# Fitting a helical minibinder to a bacterial ester cyclase

This site on a bacterial ester cyclase posed a mixed chemical problem. A binder had to cover hydrophobic side chains, many of them on loops, while accommodating exposed backbone and nearby polar and charged groups, which are costly to bury without a partner.

Target sequence: MAAQDHVHIVREVFAAWNAHDAEGFLKRLDTKTVWESDVFPAPFAGHEGARQFFKLYVAAFPDLHLDIEQILAAGDSHVLVRWRSTGTHLGPLGAAPATGRKAINHGCTVAEVRQGRVTHAWVYFDNAHMLRQLGLLPAA

Starting minibinder, 67 residues: SESDEKYIKELEESAAKYFKIAEDILEKSKDEKDPEKREEARQKAQHARFLALTALKEAEKARRRMQ

Modelled complex:
């Protein structure tokens, strides 16, 4: 699969996030996909894990929107995305009740794509910066 | 400084609060028979622990800036 096809797959993943469409998101993922971030001690494995990760943020931010700032094919199997998210904390974020506050964050996702499906994603963002905007951590 | 020490203490108090929230969720879910509800509680407790760990990482960063 050509590098531009991998970029297209990953763009479709972001489109599913922006549509808040969990099934559309899962369609683009290998059944053994792994989604992880440094803010969690364990990765989210398979479609069930990926659904949990997706649901956590879409439930918390019903107006979640991700802008792709830069998207690049890397090597034969990876795509790098620099993104900006906006959302209003109107639902629970896991154990944290809704605060009504807005958050704007920047992050990076590295996605591995094989046979037209995402097999691994590493999601990086400043969780403390998000939580401070929401009033869930003290500010300096 | 005194202001930096206060900030670090507030972060550690936030971490303790979130760890306790995680423990309380797991305790309340001990006898939950619905496997879907039990898994939801586990995920919420895990997220509360992630909030606590985030606060502790921020406290560590603040301590490094004081050195």
């Amino acid at each position: 699969m050509a590098a531009q096809d991998h970029v297209h797959i990953v763009r479709e993943v972001f489109a599913a996030w922006n549509a808040h469409d969990a099934e559309g998101f899962l369609k683009r993922l290998d059944t053994k996909t792994v989604w992880e971030s440094d803010v969690f001690p364990a990765p989210f494995a398979g479609h069930e894990g990926a659904r949990q990760f997706f649901k956590l943020y879409v439930a918390a931010f019903p107006d979640l929107h991700l802008d792709i700032e830069q998207i690049l094919a890397a090597g034969d199997s990876h795509v790098l995305v620099r993104w900006r998210s906006t959302g209003t904390h109107l639902g629970p974020l896991g154990a944290a009740p809704a605060t009504g506050r807005k958050a704007i964050n920047h992050g990076c996702t590295v996605a591995e794509v094989r046979q037209g499906r995402v097999t691994h994603a590493w999601v990086y963002f400043d969780n403390a910066h998000m939580l401070r905007q929401l009033g869930l951590l003290p500010a300096a | 400084s005194e202001s930096d020490e206060k900030y670090i203490k507030e972060l550690e108090e936030s971490a303790a609060k979130y760890f306790k929230i995680a423990e309380d969720i797991l305790e309340k879910s001990k006898d939950e028979k619905d496997p879907e509800k039990r898994e939801e509680a586990r995920q919420k407790a895990q997220h509360a622990r992630f909030l606590a760990l985030t606060a502790l990482k921020e406290a560590e960063k603040a301590r490094r800036r004081m050195q």

All structures and binding outcomes here were computed, and none was measured. Target residues are always labelled as such; all others belong to the binder.

In the starting model, helix 1 lay along the target's C-terminal tail, using Y7, E10, L11 and Y18. Helix 2 crossed the rest of the site, with H47, F50, L51 and T54 at its centre. Each variant was built on and compared with the incumbent, the best design so far.

## Variant 1: Y7->F, E39->R, R42->H

The predicted effect of Y7->F, E39->R and R42->H was much weaker binding. Y7 had hydrogen-bonded to target R132, and E39 to target Q52, which R42 only grazed. Phenylalanine lacks tyrosine's hydroxyl and arginine reverses glutamate's charge, so both bonds may have suffered, but no reliable complex emerged to show it.

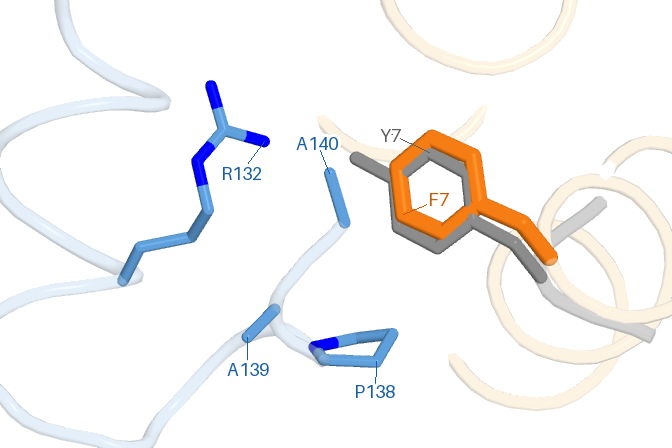
Y7->F beside target R132, P138, A139 and A140, with the old side chain gray, the new one orange and target residues blue. Dashes in these pictures mark polar contacts in a single prediction; the text follows the consensus of the predictions, so the two can differ.

## Variant 2: K44->R, H47->F, E58->N

With K44->R, H47->F and E58->N, the design was expected to bind far less tightly than the incumbent. K44 had been peripheral, but H47 had hydrogen-bonded to the backbone of target L93, and E58 had formed a salt bridge with target R132. Neither replacement could reproduce those interactions, perhaps explaining why the binder's placement became uncertain.

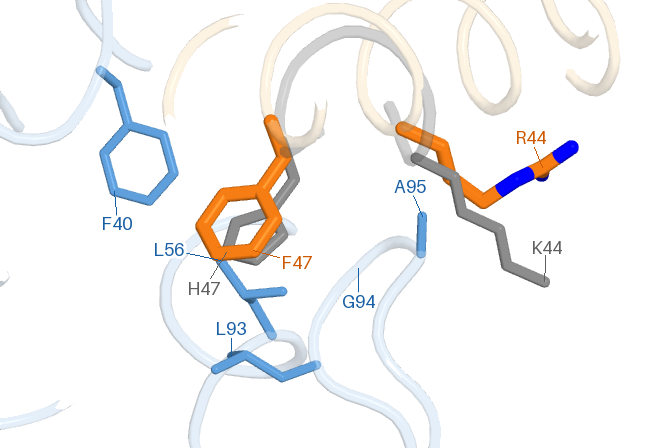
H47->F and K44->R near target F40, L56, L93, G94 and A95.

## Variant 3: I25->E, H47->R, K57->R

For I25->E, H47->R and K57->R, the takeaway was that modelled binding deteriorated sharply, leaving no dependable pose. I25 had brushed target A95, and K57 had hydrogen-bonded to the backbone of target D38. A long, charged arginine may have fitted poorly where H47 had met target L56 and L93.

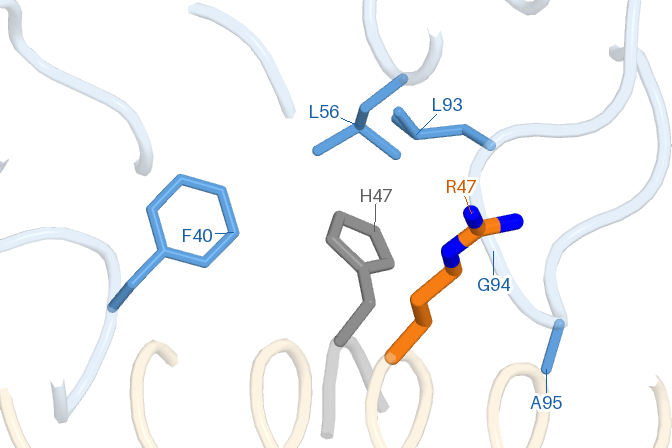
H47->R near target F40, L56, L93, G94 and A95.

## Variant 4: Y7->F, E10->D, Q46->F

Y7->F, E10->D and Q46->F made predicted binding much weaker. The hydroxyl facing target R132 was again removed, the side chain against target P138 was shortened, and a ring replaced Q46 near target A42. Without a trustworthy structure, their contributions remained unclear.

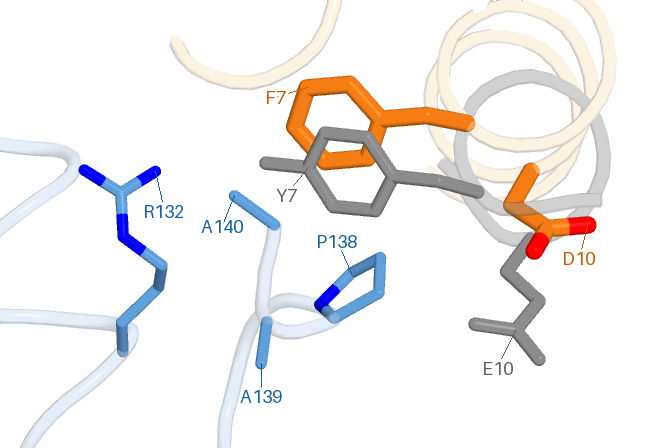
Y7->F and E10->D beside target R132, P138, A139 and A140.

## Variant 5: K44->S, T54->N, E58->F

The K44->S, T54->N and E58->F variant was computed to bind far less tightly and could not be placed reliably. T54 had hydrogen-bonded to target N127 while nestling against target A128 and L131. Asparagine lacks threonine's methyl group, so poorer packing may have compounded the loss of E58's salt bridge.

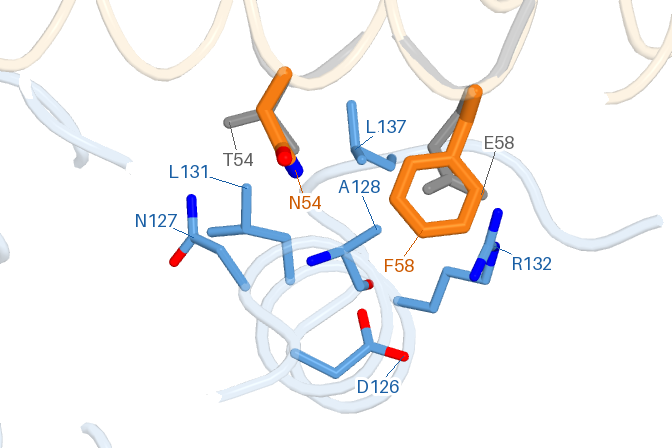
T54->N and E58->F overlaid on the incumbent's pose, near target N127, A128, L131 and R132.

## Variant 6: R42->K, F50->Y, A55->V

Predicted binding deteriorated steeply with R42->K, F50->Y and A55->V. F50 had rested on target V39 and F40, and A55 had just reached target L137. Both replacements were larger, suggesting crowding, although no convincing complex was available to check.

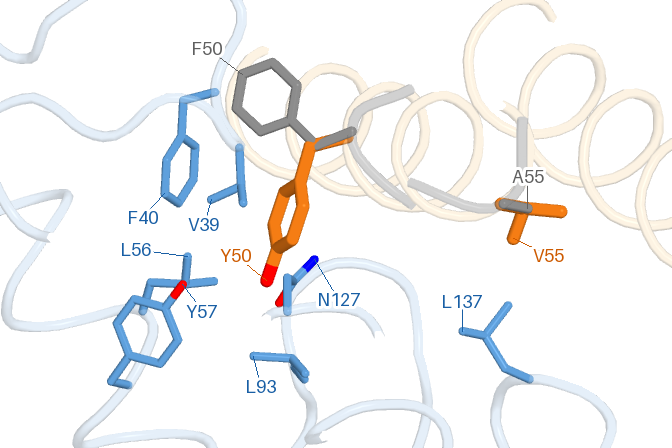
F50->Y and A55->V among target V39, F40, L56, N127 and L137.

## Variant 7: E10->V, S14->A, L51->D

The expected result of E10->V, S14->A and L51->D was much weaker binding, with no settled pose. E10 and S14 had lain by target P138, and L51 against target L131. Aspartate at 51 was a plausible culprit, since stripping water from a charge to face a leucine is expensive.

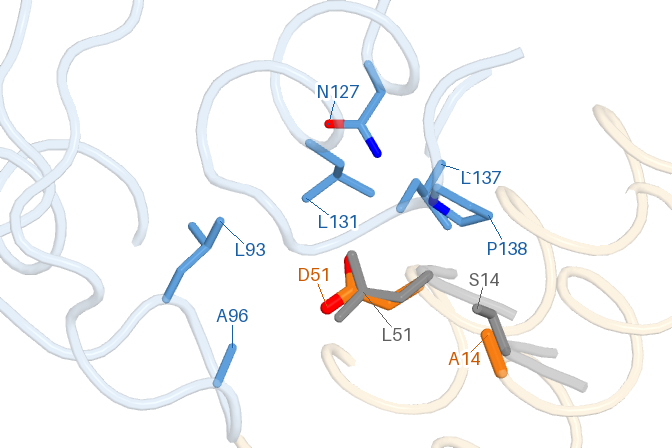
L51->D and S14->A near target L93, L131, L137 and P138.

## Variant 8: E10->Y, Y18->W, Q43->E

Together, E10->Y, Y18->W and Q43->E gave a design predicted to bind far less tightly. Y18 had hydrogen-bonded to the backbone of target L136, and Q43 had leaned on target Q52. Tryptophan holds its hydrogen-bond donor in a different place and might have missed that backbone, though the new geometry was unresolved.

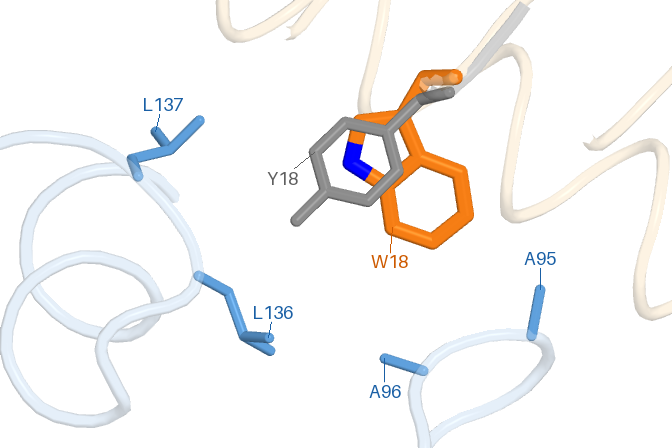
Y18->W overlaid on the incumbent's pose, beside target A95, A96, L136 and L137.

## Variant 9: A48->W

The takeaway for A48->W was that computed binding deteriorated greatly. A48 had scarcely touched target A95, yet this substitution alone left no credible pose. There was probably no room for an indole ring: a light contact need not mean an empty pocket.

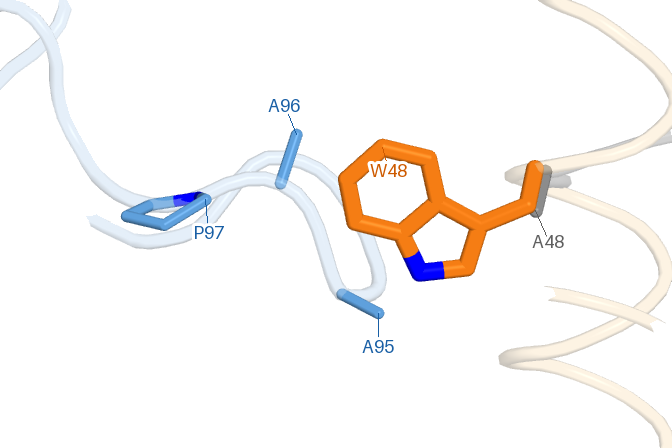
A48->W beside target A95, A96 and P97.

## Variant 10: I21->V, A48->V, L51->A

The modelled effect of I21->V, A48->V and L51->A was much weaker binding. I21 and A48 had both skimmed target A95. Branched valine at 48 may have crowded that loop while alanine at 51 withdrew from target L131, but the structure was too uncertain to tell.

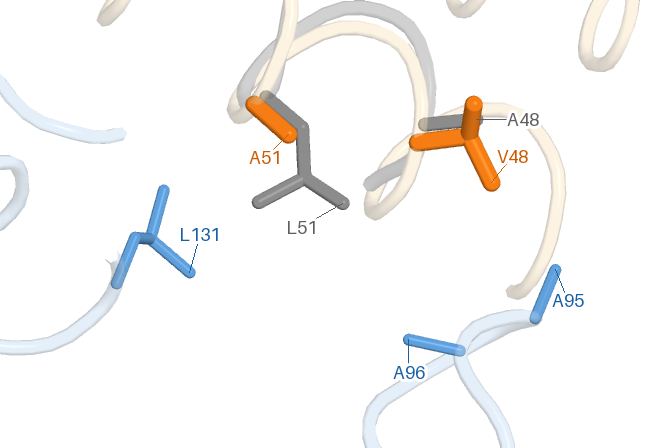
L51->A and A48->V near target A95, A96 and L131.

## Variant 11: Y7->L, Q43->A, E58->Y

The Y7->L, Q43->A and E58->Y variant was expected to hold the target far less tightly. It removed the hydroxyl and carboxylate that had engaged target R132 and trimmed the side chain against target Q52. Losing these polar anchors could explain why no clear arrangement emerged.

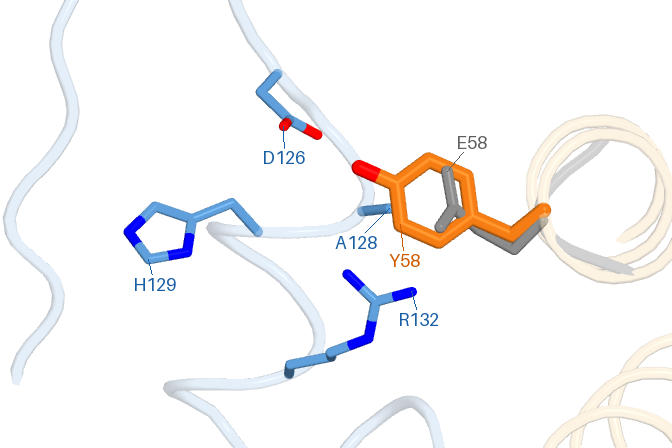
E58->Y overlaid on the incumbent's pose, near target D126, A128, H129 and R132.

## Variant 12: I21->K, K44->E, L51->K

With I21->K, K44->E and L51->K, predicted binding deteriorated severely and the pose became unreliable. I21 and K44 had made only glancing contact around target A95. Lysine at 51, like aspartate earlier, probably suited target L131 poorly, although neither substitution was tested alone.

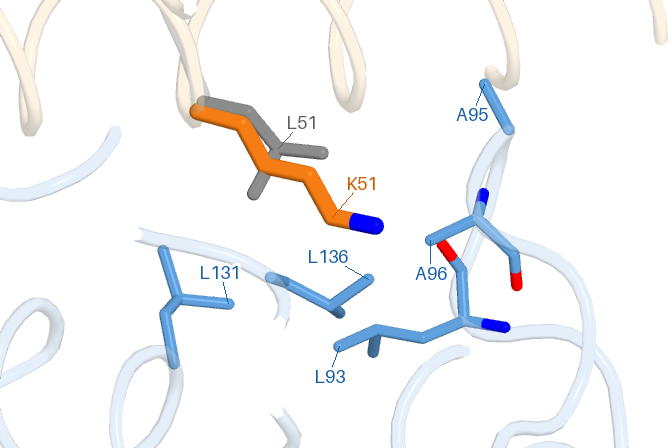
L51->K overlaid on the incumbent's pose, among target L93, A95, A96, L131 and L136.

## Variant 13: F50->D, L51->M, T54->F

The computed effect of F50->D, L51->M and T54->F was weaker binding. Aspartate brought charge to the position facing target V39 and F40, methionine added flexibility beside target L131, and phenylalanine could not keep T54's bond to target N127. Any of these might have mattered, and no firm pose distinguished them.

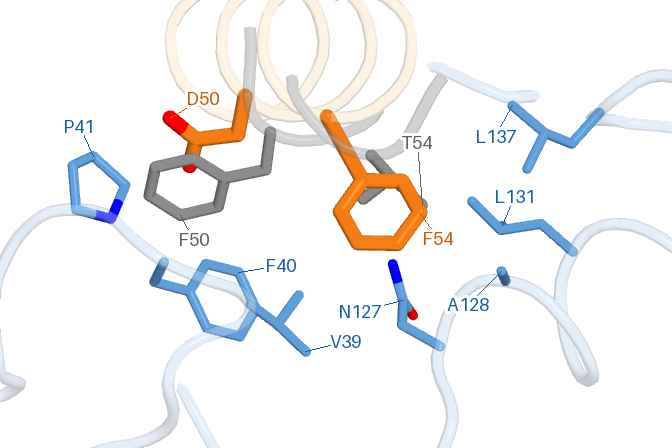
T54->F and F50->D near target V39, F40, N127, A128 and L131.

## Variant 14: E10->K, Q43->R, H47->T

Carrying E10->K, Q43->R and H47->T, the binder was predicted to bind less tightly than the incumbent. The original residues had contacted target P138, Q52 and the L93 loop, respectively. The variant was more positively charged, but with its placement in doubt, contacts offered no explanation.

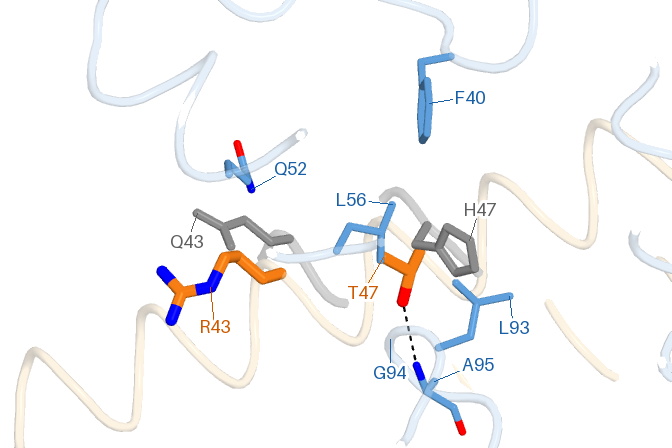
H47->T and Q43->R near target Q52, L56, L93 and G94.

## Variant 15: F50->A

The takeaway for F50->A was that predicted binding improved greatly, and this variant replaced the starting design as incumbent. Alanine still touched target V39 and F40. Elsewhere, Y7 gained packing against target P138, Q46 against target P41, and H47 against target F40. The phenyl ring had probably propped the surfaces apart, and a methyl group let them settle together while staying nonpolar.

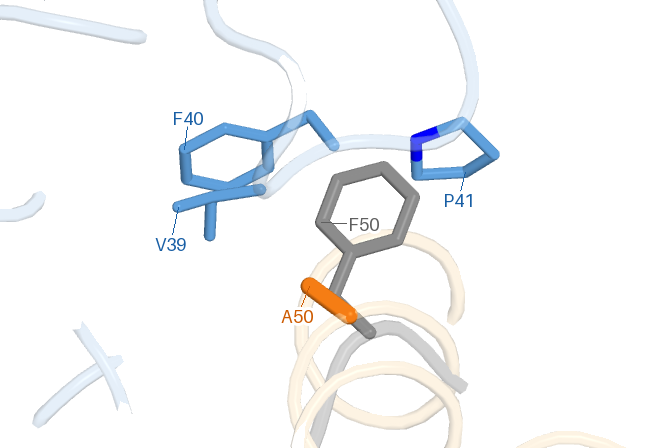
F50->A beside target V39, F40 and P41.

## Variant 16: A55->D

The expected effect of A55->D was much weaker binding than the F50->A incumbent's, with no well-defined complex. A55 had lightly touched target L137. Aspartate probably forced both charge and extra volume into a close hydrophobic space.

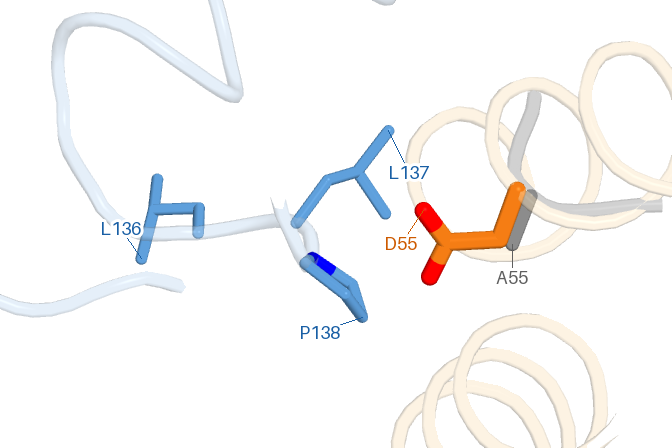
A55->D overlaid on the incumbent's pose, beside target L136, L137 and P138.

## Variant 17: K44->M, A55->P, E58->M

The K44->M, A55->P and E58->M variant was modelled as binding far less tightly. M44 gave up K44's contact with target G94. P55 and M58 packed against target L137, and M58 kept contact with target A128, but the salt bridge to target R132 disappeared.

L51 gained contact with target A95 and A96, and L53 with target P41, while Y18 lost its bond to target L136 and H47 left target F40. Proline may have distorted helix 2, and the added packing evidently did not compensate.

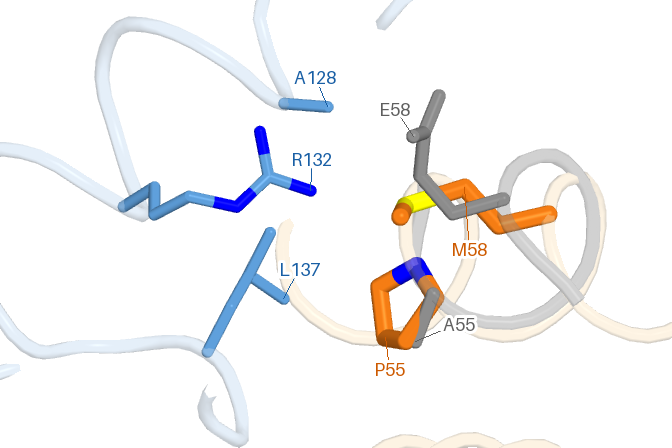
E58->M and A55->P near target A128, R132 and L137.

## Variant 18: H47->T

With H47->T alone, predicted binding held about steady, and the incumbent stayed. Threonine kept contact with target L56 and G94, lost target F40 and L93, and hydrogen-bonded to the backbone of target A95 instead of L93. This apparently even trade suggested that variant 14 had suffered from its other substitutions, though it also still carried F50.

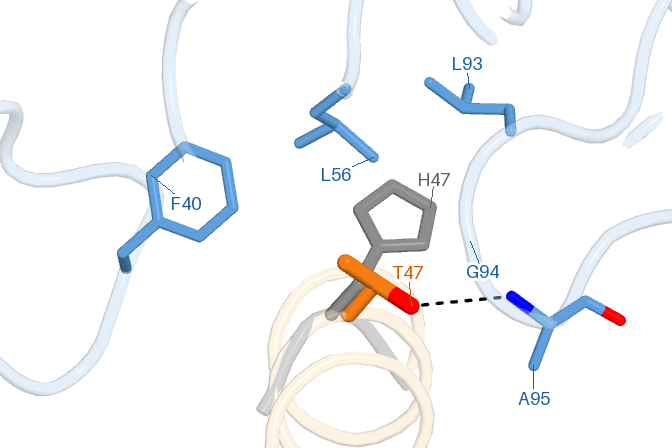
H47->T among target F40, L56, L93, G94 and A95.

## Variant 19: S14->A, H47->T, L51->F

The predicted effect of S14->A, H47->T and L51->F was stronger binding, and all three were kept. A14 lay against target P138, as serine had. F51 retained target L131 and also reached target L93, whereas T47 touched only target G94, without a backbone hydrogen bond. Q46 lost contact with target P41.

The larger ring at 51 may have taken over the hydrophobic surface that histidine vacated, but no single substitution could be credited.

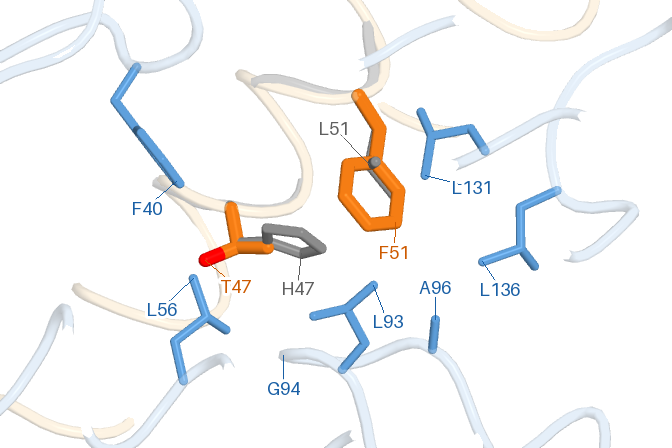
H47->T and L51->F near target F40, L56, L93, G94 and L131.

## The final design

Variant 19 was the best overall, carrying S14->A, H47->T, F50->A and L51->F. Its interface was confidently modelled, and it was predicted to bind far better than the starting design.

Final sequence: SESDEKYIKELEEAAAKYFKIAEDILEKSKDEKDPEKREEARQKAQTARAFALTALKEAEKARRRMQ

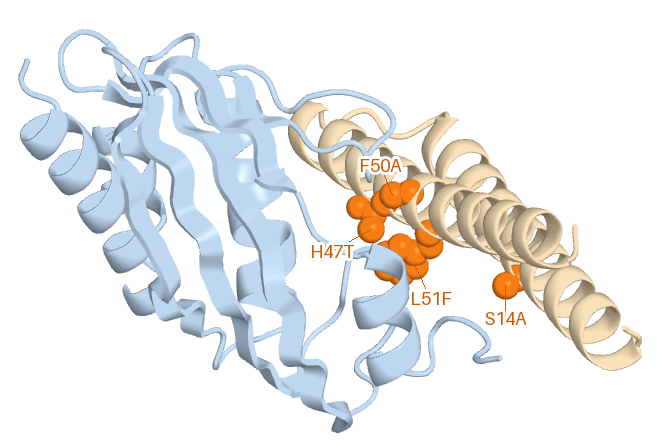
The final complex, with the target pale blue, the binder pale orange and the substituted side chains as orange spheres.

## What this target wants from a binder

The predictions favored a closely fitted hydrophobic centre on helix 2. The clearest preference was for a small nonpolar residue at 50, facing target V39 and F40. The best design paired it with an aromatic residue at 51, spanning target L93 and L131, while position 47 accepted histidine or threonine.

Around that centre, the favored designs kept their polar anchors: Y7 and E58 to target R132, T54 to target N127, E39 to target Q52, and Y18 and K57 to the backbones of target L136 and D38. These were changed only in combinations, so their individual worth remained uncertain. On helix 1, Y7, E10, L11 and a small residue at 14 covered target P138.

The predictions argued most directly against great bulk at 48 and an acidic residue at 55. More tentatively, they disfavored charge at 50 or 51, proline within helix 2, and giving up the polar anchors for extra hydrophobic contact.